The target is an anti-sigma factor antagonist from Amycolatopsis, possibly one domain of it.

Target sequence: MSPLDISVTASDTDTVVTVSGEIDLAVSDSLRRSLEEELRFTPAALIADLSKVTFCDSSGFTAFVQIRAKAEEAGVPFILVTQERALLRPMSLLGLDAVFNVHPTLDSARDSLTH

Starting antibody design (H: heavy chain, L: light chain, each numbered sequentially as shown): VH: QVQLVESGAEVKKPGSSVKVSCKASGGDTGFLIISWVRQAPGRGLEWMGRFFIAFDVSNYAQNFPGRVTITADKSTSTVYMELRSLTSDDTAVYYCARTHRHDSLDVWGQGTMVTVSS VL: AIRMTQSPSTLSASVGDRVTITCRASQTDDEAVAWYQQKPGKAPKLLIYDTSNLQSGVPSRFSGSGSGTEFTLTISSLQPDDFATYYCQQDDLKYPITFGQGTRLEIK

This is the structural model for those sequences.
Amino acid sequence: MSPLDISVTASDTDTVVTVSGEIDLAVSDSLRRSLEEELRFTPAALIADLSKVTFCDSSGFTAFVQIRAKAEEAGVPFILVTQERALLRPMSLLGLDAVFNVHPTLDSARDSLTH
Amino acid sequence: QVQLVESGAEVKKPGSSVKVSCKASGGDTGFLIISWVRQAPGRGLEWMGRFFIAFDVSNYAQNFPGRVTITADKSTSTVYMELRSLTSDDTAVYYCARTHRHDSLDVWGQGTMVTVSS
Amino acid sequence: AIRMTQSPSTLSASVGDRVTITCRASQTDDEAVAWYQQKPGKAPKLLIYDTSNLQSGVPSRFSGSGSGTEFTLTISSLQPDDFATYYCQQDDLKYPITFGQGTRLEIK
């Protein structure tokens, strides 16, 4: 398993924060701070691309709940991208699938932002 | 490093309830997921349920319908498992364990023997 | 729920032997397994998670493999400390956690 890797791609229509590896207590604060920093730029939308994340513990889900709350305060749509059952199953068990805006692919996420 | 310490052995009568505690220490215990697993003498392991401390959410095995409640006290970092309507078939060692990557159980308590006898 | 069936139920072997314990899932669904060692009077100890990943502090003579519905735990050269009971567990979040019935590894 590779260490956690975070990269940012900003555009006029969205900012994508791409995450790969495992999200646990050792890295969840760093991830949360990275997402908060991108929110300070007030992007049109913030997308966390988790398609290469293979594990996320309760500290990671807590960080995403906190970012969702901050994004809502800022009027910024916040989208998670994942198809991994290691993420989707815990979200469902926790009732977070009703809280988060989750898309299976980046393309799907971007399509949802256009009308 | 996370450590789990369970409460002491108990002797119970049929029809009563038992509540076993599991105190977590080491690291940030507020984000733990704790499972309960039991083992009757000479028998295999049986998962009973889990509790997500950060979210106050529990999930239970289907073979204990309405009999198991898992709760926590965040202020003391202690998780509790209550098993109701005990029968002699509930005589077992009860373990708490940290649920981690891919539902693996990577840290275990020492086990609590519960004996149900008349 | 997925049933996990281990074979053999009991295995007799000598120090230095290579042994293999098999775990079969009742259905396939991108399954992975964890393996545990348990000695009498002690809690189980995690050996392998996600089919083939060695848990920290576990000797390299332990290895896991498999896919679909069949999974194996291999001990390449038995040591005296390895005589114990071994359990597999499905470790996919899709289904409730279930354990195999156990394999007792005895000294020959």
């Amino acid at each position: 398993m590779s260490p956690l890797d975070i990269s940012v791609t900003a555009s006029d229509t969205d900012t994508v924060v791409t995450v790969s590896g495992e999200i646990d207590l050792a890295v969840s604060d760093s991830l949360r701070r990275s997402l908060e920093e991108e929110l300070r730029f007030t992007p049109a939308a913030l997308i966390a691309d988790l398609s290469k994340v293979t594990f996320c513990d309760s500290s990671g889900f807590t960080a995403f709940v906190q970012i969702r709350a901050k994004a809502e305060e800022a009027g910024v749509p916040f989208i998670l991208v994942t198809q991994e059952r290691a993420l989707l199953r815990p979200m469902s068990l926790l009732g977070l699938d009703a809280v988060f805006n989750v898309h299976p692919t980046l393309d799907s996420a971007r399509d949802s932002l256009t009308h | 490093q996370v450590q789990l310490v369970e409460s002491g052995a108990e002797v119970k009568k049929p029809g009563s309830s038992v509540k076993v505690s599991c105190k977590a220490s080491g690291g940030d215990t507020g984000f733990l997921i704790i499972s309960w697993v039991r083992q009757a003498p000479g028998r295999g392991l049986e998962w009973m349920g889990r509790f997500f401390i950060a979210f106050d959410v529990s999930n239970y095995a289907q073979n204990f319908p309405g009999r198991v409640t898992i709760t926590a006290d965040k202020s003391t970092s202690t998780v509790y498992m209550e098993l109701r309507s005990l029968t002699s078939d509930d005589t077992a060692v009860y373990y708490c364990a940290r649920t981690h990557r891919h539902d693996s159980l990577d840290v275990w308590g020492q086990g609590t023997m519960v004996t149900v006898s008349s | 729920a997925i049933r996990m069936t281990q074979s053999p139920s009991t295995l007799s072997a000598s120090v230095g032997d290579r042994v293999t314990i098999t775990c079969r899932a009742s259905q396939t669904d991108d399954e992975a397994v964890a393996w545990y060692q348990q000695k009498p009077g002690k809690a189980p100890k995690l050996l392998i998670y996600d089919t083939s990943n060695l848990q920290s502090g576990v000797p390299s003579r332990f290895s896991g493999s498999g896919s679909g519905t069949e999974f194996t735990l291999t001990i390449s050269s038995l040591q005296p400390d390895d005589f114990a009971t071994y359990y597999c567990q499905q470790d996919d979040l899709k289904y409730p956690i279930t354990f195999g019935q156990g394999t007792r590894l005895e000294i020959k």

Everything said here about structures and effects is computed from a structural model; it is likely, but no experiment has checked it.

Trial 1 makes two changes to the parent, the best design so far, which here is the starting one: H:F52W/L:K94P. H:F52, in CDR-H2, packs against the target's helical L93 and L94. L:K94, in CDR-L3, only grazes the target's R89. The predicted effect is positive, and both changes are carried forward. H:W52 now covers P90 as well as the two leucines, and L:P94 packs against R89. Probably the larger aromatic ring suits this apolar patch, while losing lysine removes a positive charge from beside an arginine.

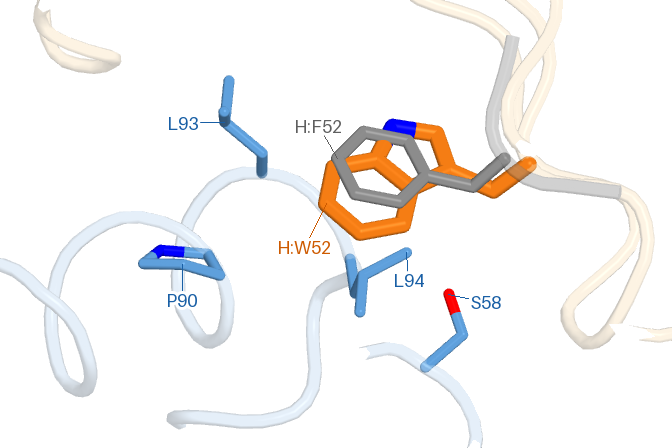
Close-up of H:F52W, with the old side chain gray, the new one orange and the target's S58, P90, L93 and L94 blue. Dashes in these pictures mark polar contacts in a single prediction; the text goes by what most predictions agree on, which may be fewer bonds.

Trial 2 changes three residues: H:D28T/H:F31Y/L:D92N. In CDR-H1, H:D28 rests on the target's loop residue L25, and H:F31 packs on L25, S58, S59 and T62. In CDR-L3, L:D92 forms a salt bridge with the target's R85. For the trio, the predicted effect is positive, so it joins the parent. H:T28 and H:Y31 keep their predecessors' contacts, whereas L:N92 gives up the salt bridge and only skims R85 and R89. The contacts do not show where the gain comes from, though tyrosine's mix of ring and hydroxyl plausibly suits a site that is part leucine, part serine and threonine.

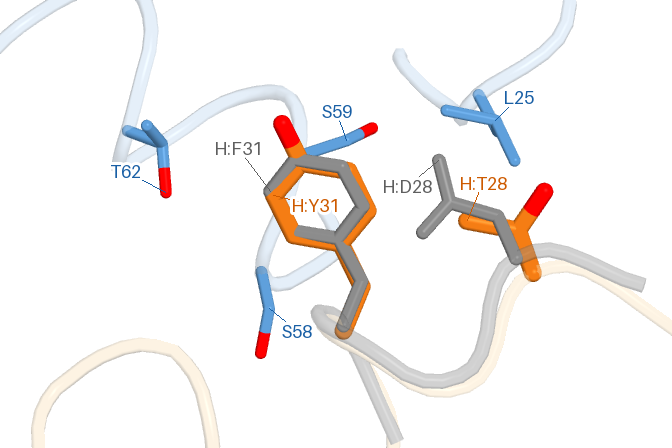
Close-up of H:F31Y and H:D28T beside the target's L25, S58, S59 and T62.

Trial 3 combines H:T99V/L:A32E/L:N92Y. Neither H:T99 (CDR-H3) nor L:A32 (CDR-L1) has a steady contact with the target, and L:N92 makes only slight ones with R85 and R89. Again the predicted effect is positive, and the new parent takes all three. Yet H:V99 and L:E32 still touch nothing steadily, and L:Y92 makes only light contact with R85 and A86. The contacts leave this gain unexplained.

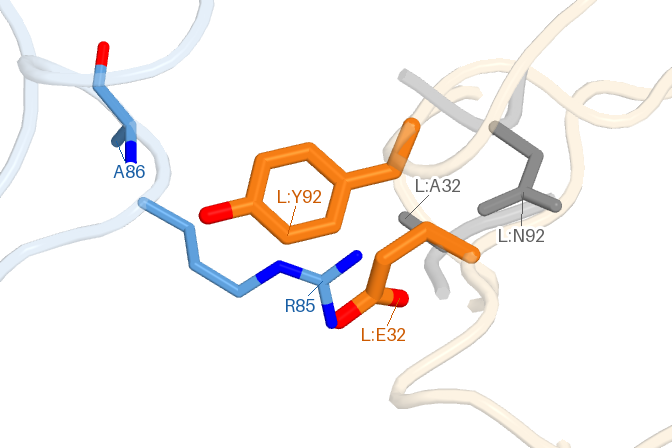
Close-up of L:N92Y and L:A32E near the target's R85 and A86, with the old binder laid onto the new pose.

Trial 4 turns to the end of CDR-L3 with L:Y95L/L:P96A. L:Y95 lightly touches the target's R89; L:P96 has no steady contact. The predicted effect is close to nil, and the parent stays as it was. L:L95 brushes R89 and L93, and L:A96 remains out of contact. With so little at stake on either side of the swap, a flat result is unsurprising.

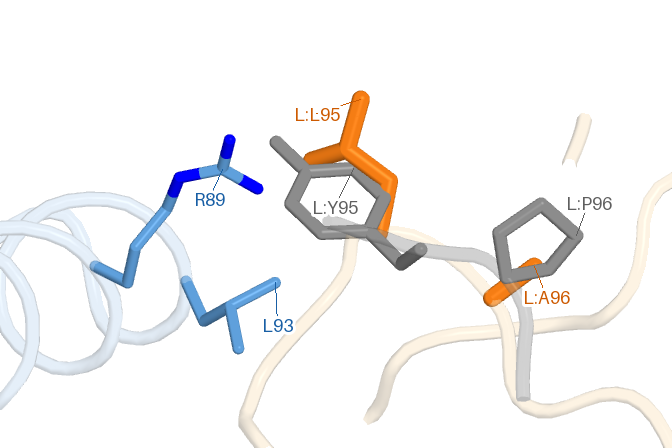
Close-up of L:Y95L and L:P96A, with the target's R89 and L93.

Trial 5 tests H:H102N/L:L93D. H:H102, in CDR-H3, lightly meets the target's F55 and A86, while L:L93, in CDR-L3, packs on R85 and R89. The predicted effect is negative, and the parent is kept. H:N102 loses its contacts, and L:D93 merely grazes R89, although L:E31 gains a salt bridge with R85. An acid near two arginines sounds attractive, but L:D93 forms no salt bridge, so its charge may cost more than it returns.

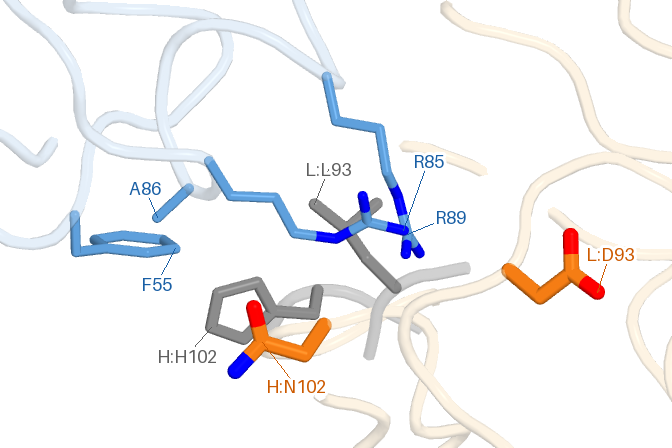
Close-up of L:L93D and H:H102N, with the target's F55, R85, A86 and R89.

Trial 6 changes L:N53K/L:Q55F/L:D91V, two positions in CDR-L2 and one in CDR-L3. None of the old residues steadily touches the target. The predicted effect is neutral, and the parent is unchanged. The new residues find no steady contact either, which fits positions lying outside the working interface.

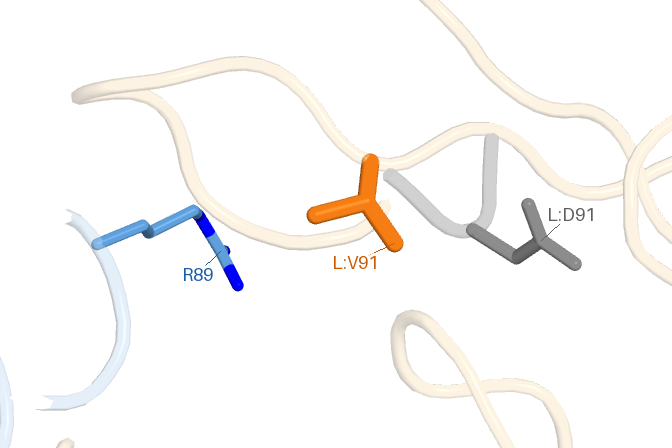
Close-up of L:D91V and the target's R89, with the old binder laid onto the new pose.

Trial 7 brings H:R101L/L:D30S/L:L93P. H:R101, in CDR-H3, forms a salt bridge with the target's E22 and packs on F55, both loop residues. L:D30, in CDR-L1, lightly touches R85, and L:L93 packs on R85 and R89. The predicted effect is strongly negative; the parent stands. H:L101 still packs on F55 but cannot pair with E22, L:S30 touches nothing steadily, and L:P93 keeps only R89. The lost charge pair is a likely contributor, though the three changes cannot be separated.

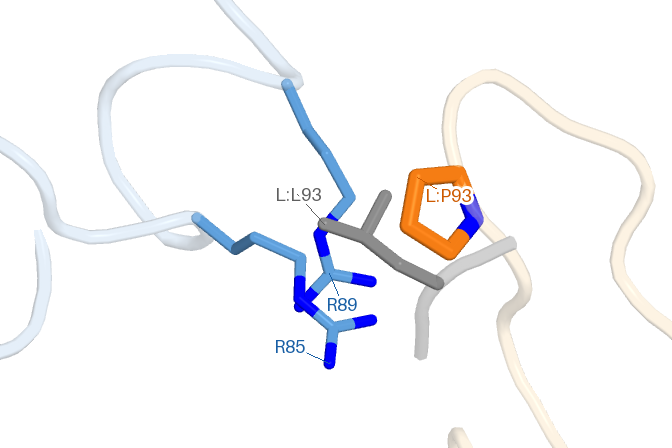
Close-up of L:L93P beside the target's R85 and R89.

Trial 8 is H:R50L/L:L93G/L:Y95F. H:R50, in CDR-H2, slightly touches the target's L93; L:L93 packs on R85 and R89; L:Y95 grazes R89. The predicted effect is negative, and the changes are dropped. H:L50 loses its contact, and L:G93 keeps only a backbone hydrogen bond to R89. Meanwhile L:F95 packs on R89 and L93, and the backbone of L:Y92 bonds to R85. With contacts both lost and gained, they do not clearly account for the decline.

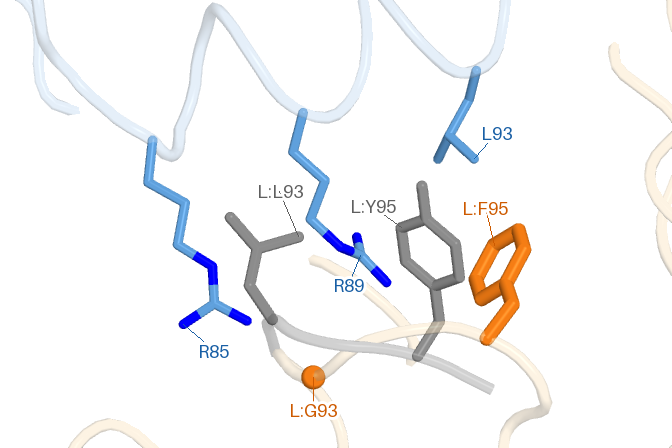
Close-up of L:L93G and L:Y95F, with the target's R85, R89 and L93.

Trial 9 applies H:W52I/L:D29P/L:L93Y. H:W52 packs on the target's P90, L93 and L94. L:D29, in CDR-L1, holds R85 through a salt bridge and a backbone hydrogen bond, and L:L93 packs on R85 and R89. The predicted effect is negative by a wide margin, and the parent remains. H:I52 reaches only L94, L:P29 touches nothing steadily, and H:N59 loses its contacts with the target's L93. L:Y93 does gain packing and hydrogen bonds around R85, R89, S92 and L93, and L:D91 pairs with R89. These gains seem not to repay the smaller apolar cover and the missing acid at L:29.

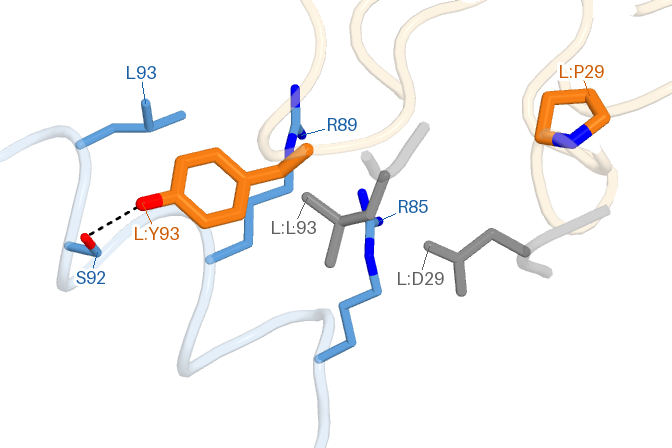
Close-up of L:L93Y and L:D29P, with the target's R85, R89, S92 and L93.

Trial 10 offers H:R50W/H:R101F/L:Y92M. H:R50 slightly touches the target's L93, H:R101 pairs with E22 and packs on F55, and L:Y92 lightly meets R85 and A86. The predicted effect is strongly negative, so nothing carries over. The model cannot place this variant reliably, leaving no new contacts to read. Phenylalanine cannot form the salt bridge to E22, which may be part of the problem.

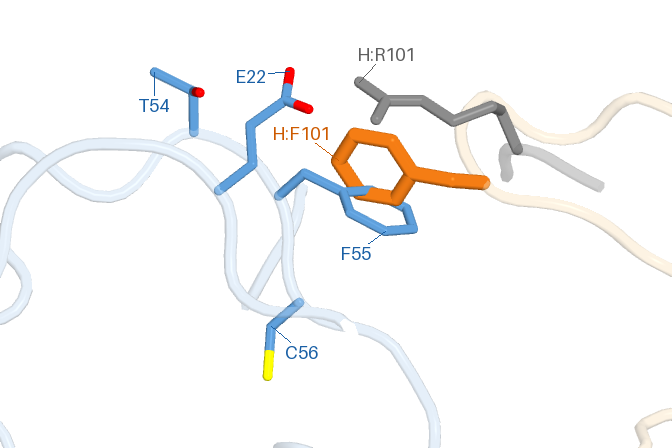
Close-up of H:R101F near the target's E22, T54, F55 and C56, with the variant laid onto the earlier design's pose.

Trial 11 pairs two heavy-chain changes with one in the light chain: H:Y31L/H:R50V/L:L93K. H:Y31 packs on the target's L25, S58, S59 and T62, H:R50 slightly touches L93, and L:L93 packs on R85 and R89. Once more the predicted effect is negative and large, and the parent is retained. Here too the binding pose is too uncertain to interpret. One plausible cost is lysine's positive charge being placed near two arginines.

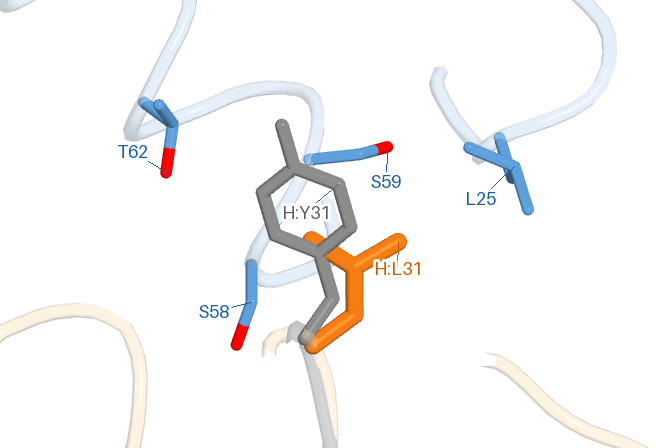
Close-up of H:Y31L beside the target's L25, S58, S59 and T62.

Trial 12 introduces H:H100Q/L:L93S/L:Y95E. H:H100, in CDR-H3, lightly touches the target's F55; L:L93 packs on R85 and R89; L:Y95 grazes R89. The predicted effect is about zero, leaving the parent in place. H:Q100 and L:E95 have no steady contact, and L:S93 keeps a backbone hydrogen bond to R89. Leucine's packing at L:93 therefore appears dispensable in this combination, perhaps because serine is small and uncharged.

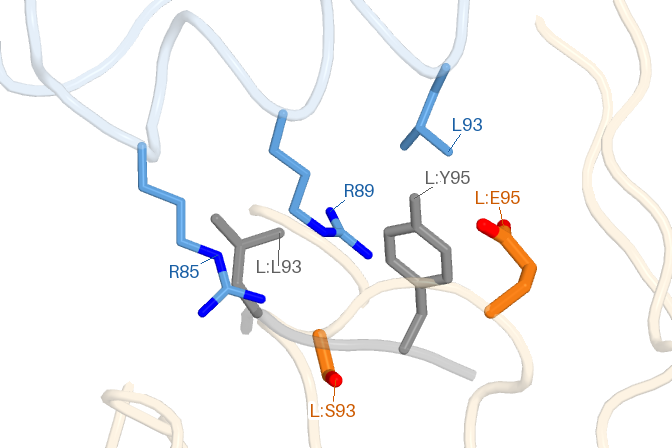
Close-up of L:L93S and L:Y95E, with the target's R85, R89 and L93.

Trial 13 consists of H:Y31K/H:I33P/L:P94L. H:Y31 packs on the target's L25, S58, S59 and T62; H:I33, also in CDR-H1, brushes S58; L:P94 lightly touches R85 and R89. The predicted effect is heavily negative, and the parent holds. H:K31 keeps only L25, and H:P33 still brushes S58. L:L94 and L:Y92 pack on R89, but H:W52 loses P90 and H:N59 loses its hydrogen bond to the backbone of L93. Lysine's lack of an aromatic ring probably hurts at H:31.

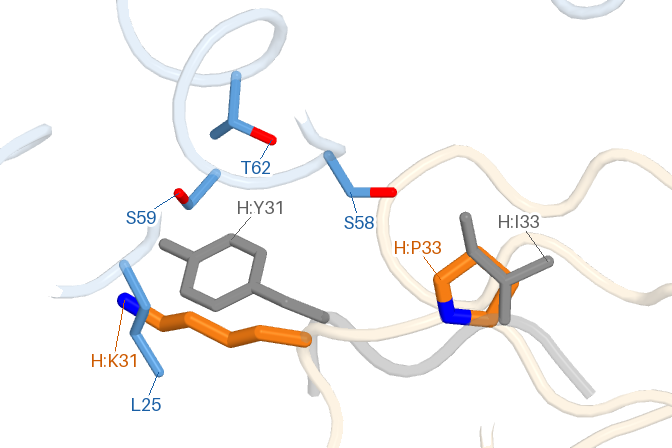
Close-up of H:Y31K and H:I33P, with the target's L25, S58, S59 and T62.

Trial 14 joins H:F55Y/L:D30S. H:F55, in CDR-H2, packs on the target's S58, F61, T62, L94 and L96, while L:D30 lightly touches R85. The predicted effect is negative, and again large; the parent is not replaced. H:Y55 gains hydrogen bonds to S58 and T62 but no longer packs on F61, and L:S30 loses its slight contact. The added hydroxyl probably fits poorly in a largely apolar site, though L:D30S may share the blame.

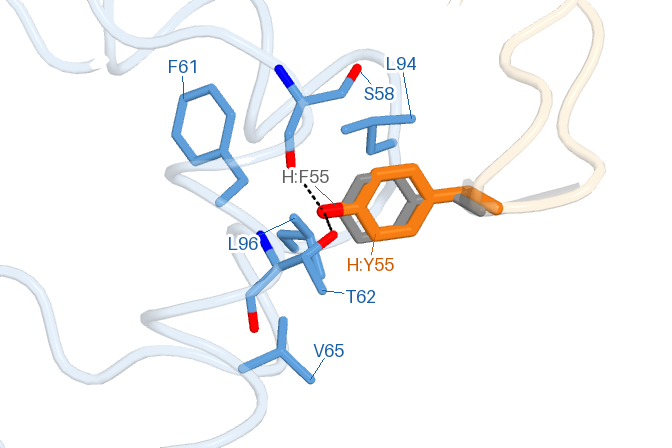
Close-up of H:F55Y, with the target's S58, F61, T62, V65, L94 and L96.

The best design overall is the one from trial 3, and its predicted effect relative to the start is positive and large.

Final design: VH: QVQLVESGAEVKKPGSSVKVSCKASGGTTGYLIISWVRQAPGRGLEWMGRFWIAFDVSNYAQNFPGRVTITADKSTSTVYMELRSLTSDDTAVYYCARVHRHDSLDVWGQGTMVTVSS VL: AIRMTQSPSTLSASVGDRVTITCRASQTDDEEVAWYQQKPGKAPKLLIYDTSNLQSGVPSRFSGSGSGTEFTLTISSLQPDDFATYYCQQDYLPYPITFGQGTRLEIK

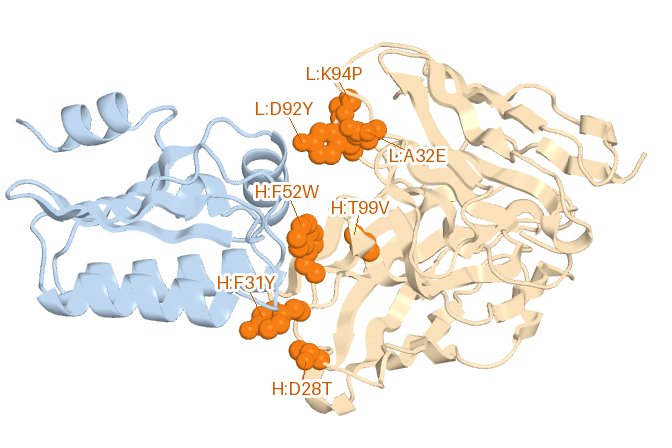
The whole final complex, target pale blue and binder pale orange, with side chains that differ from the start shown as orange spheres.

The predictions favor a binder that covers the target's apolar helical surface with aromatic rings. At H:52, tryptophan spans P90, L93 and L94, and isoleucine covers less. At H:55, phenylalanine is preferred, and tyrosine is best avoided. H:31 also wants an aromatic residue: phenylalanine and tyrosine make the same contacts, while leucine and lysine appear only in failing combinations.

Charge matters at the edges. Arginine at H:101 pairs with E22, and both uncharged replacements come with large predicted losses. Aspartate at L:29 pairs with R85. Near R85 and R89, added positive charge looks unwise; proline at L:94 is a better choice than lysine, at least alongside H:F52W. L:93 is sensitive but less clear: leucine works and serine is tolerated, while aspartate, glycine, proline, tyrosine and lysine all sit in weaker combinations. Arginine at H:50 is also safest kept, although its slight contact does not explain why. Because nearly all these changes were tested together, each lesson about a single position remains provisional.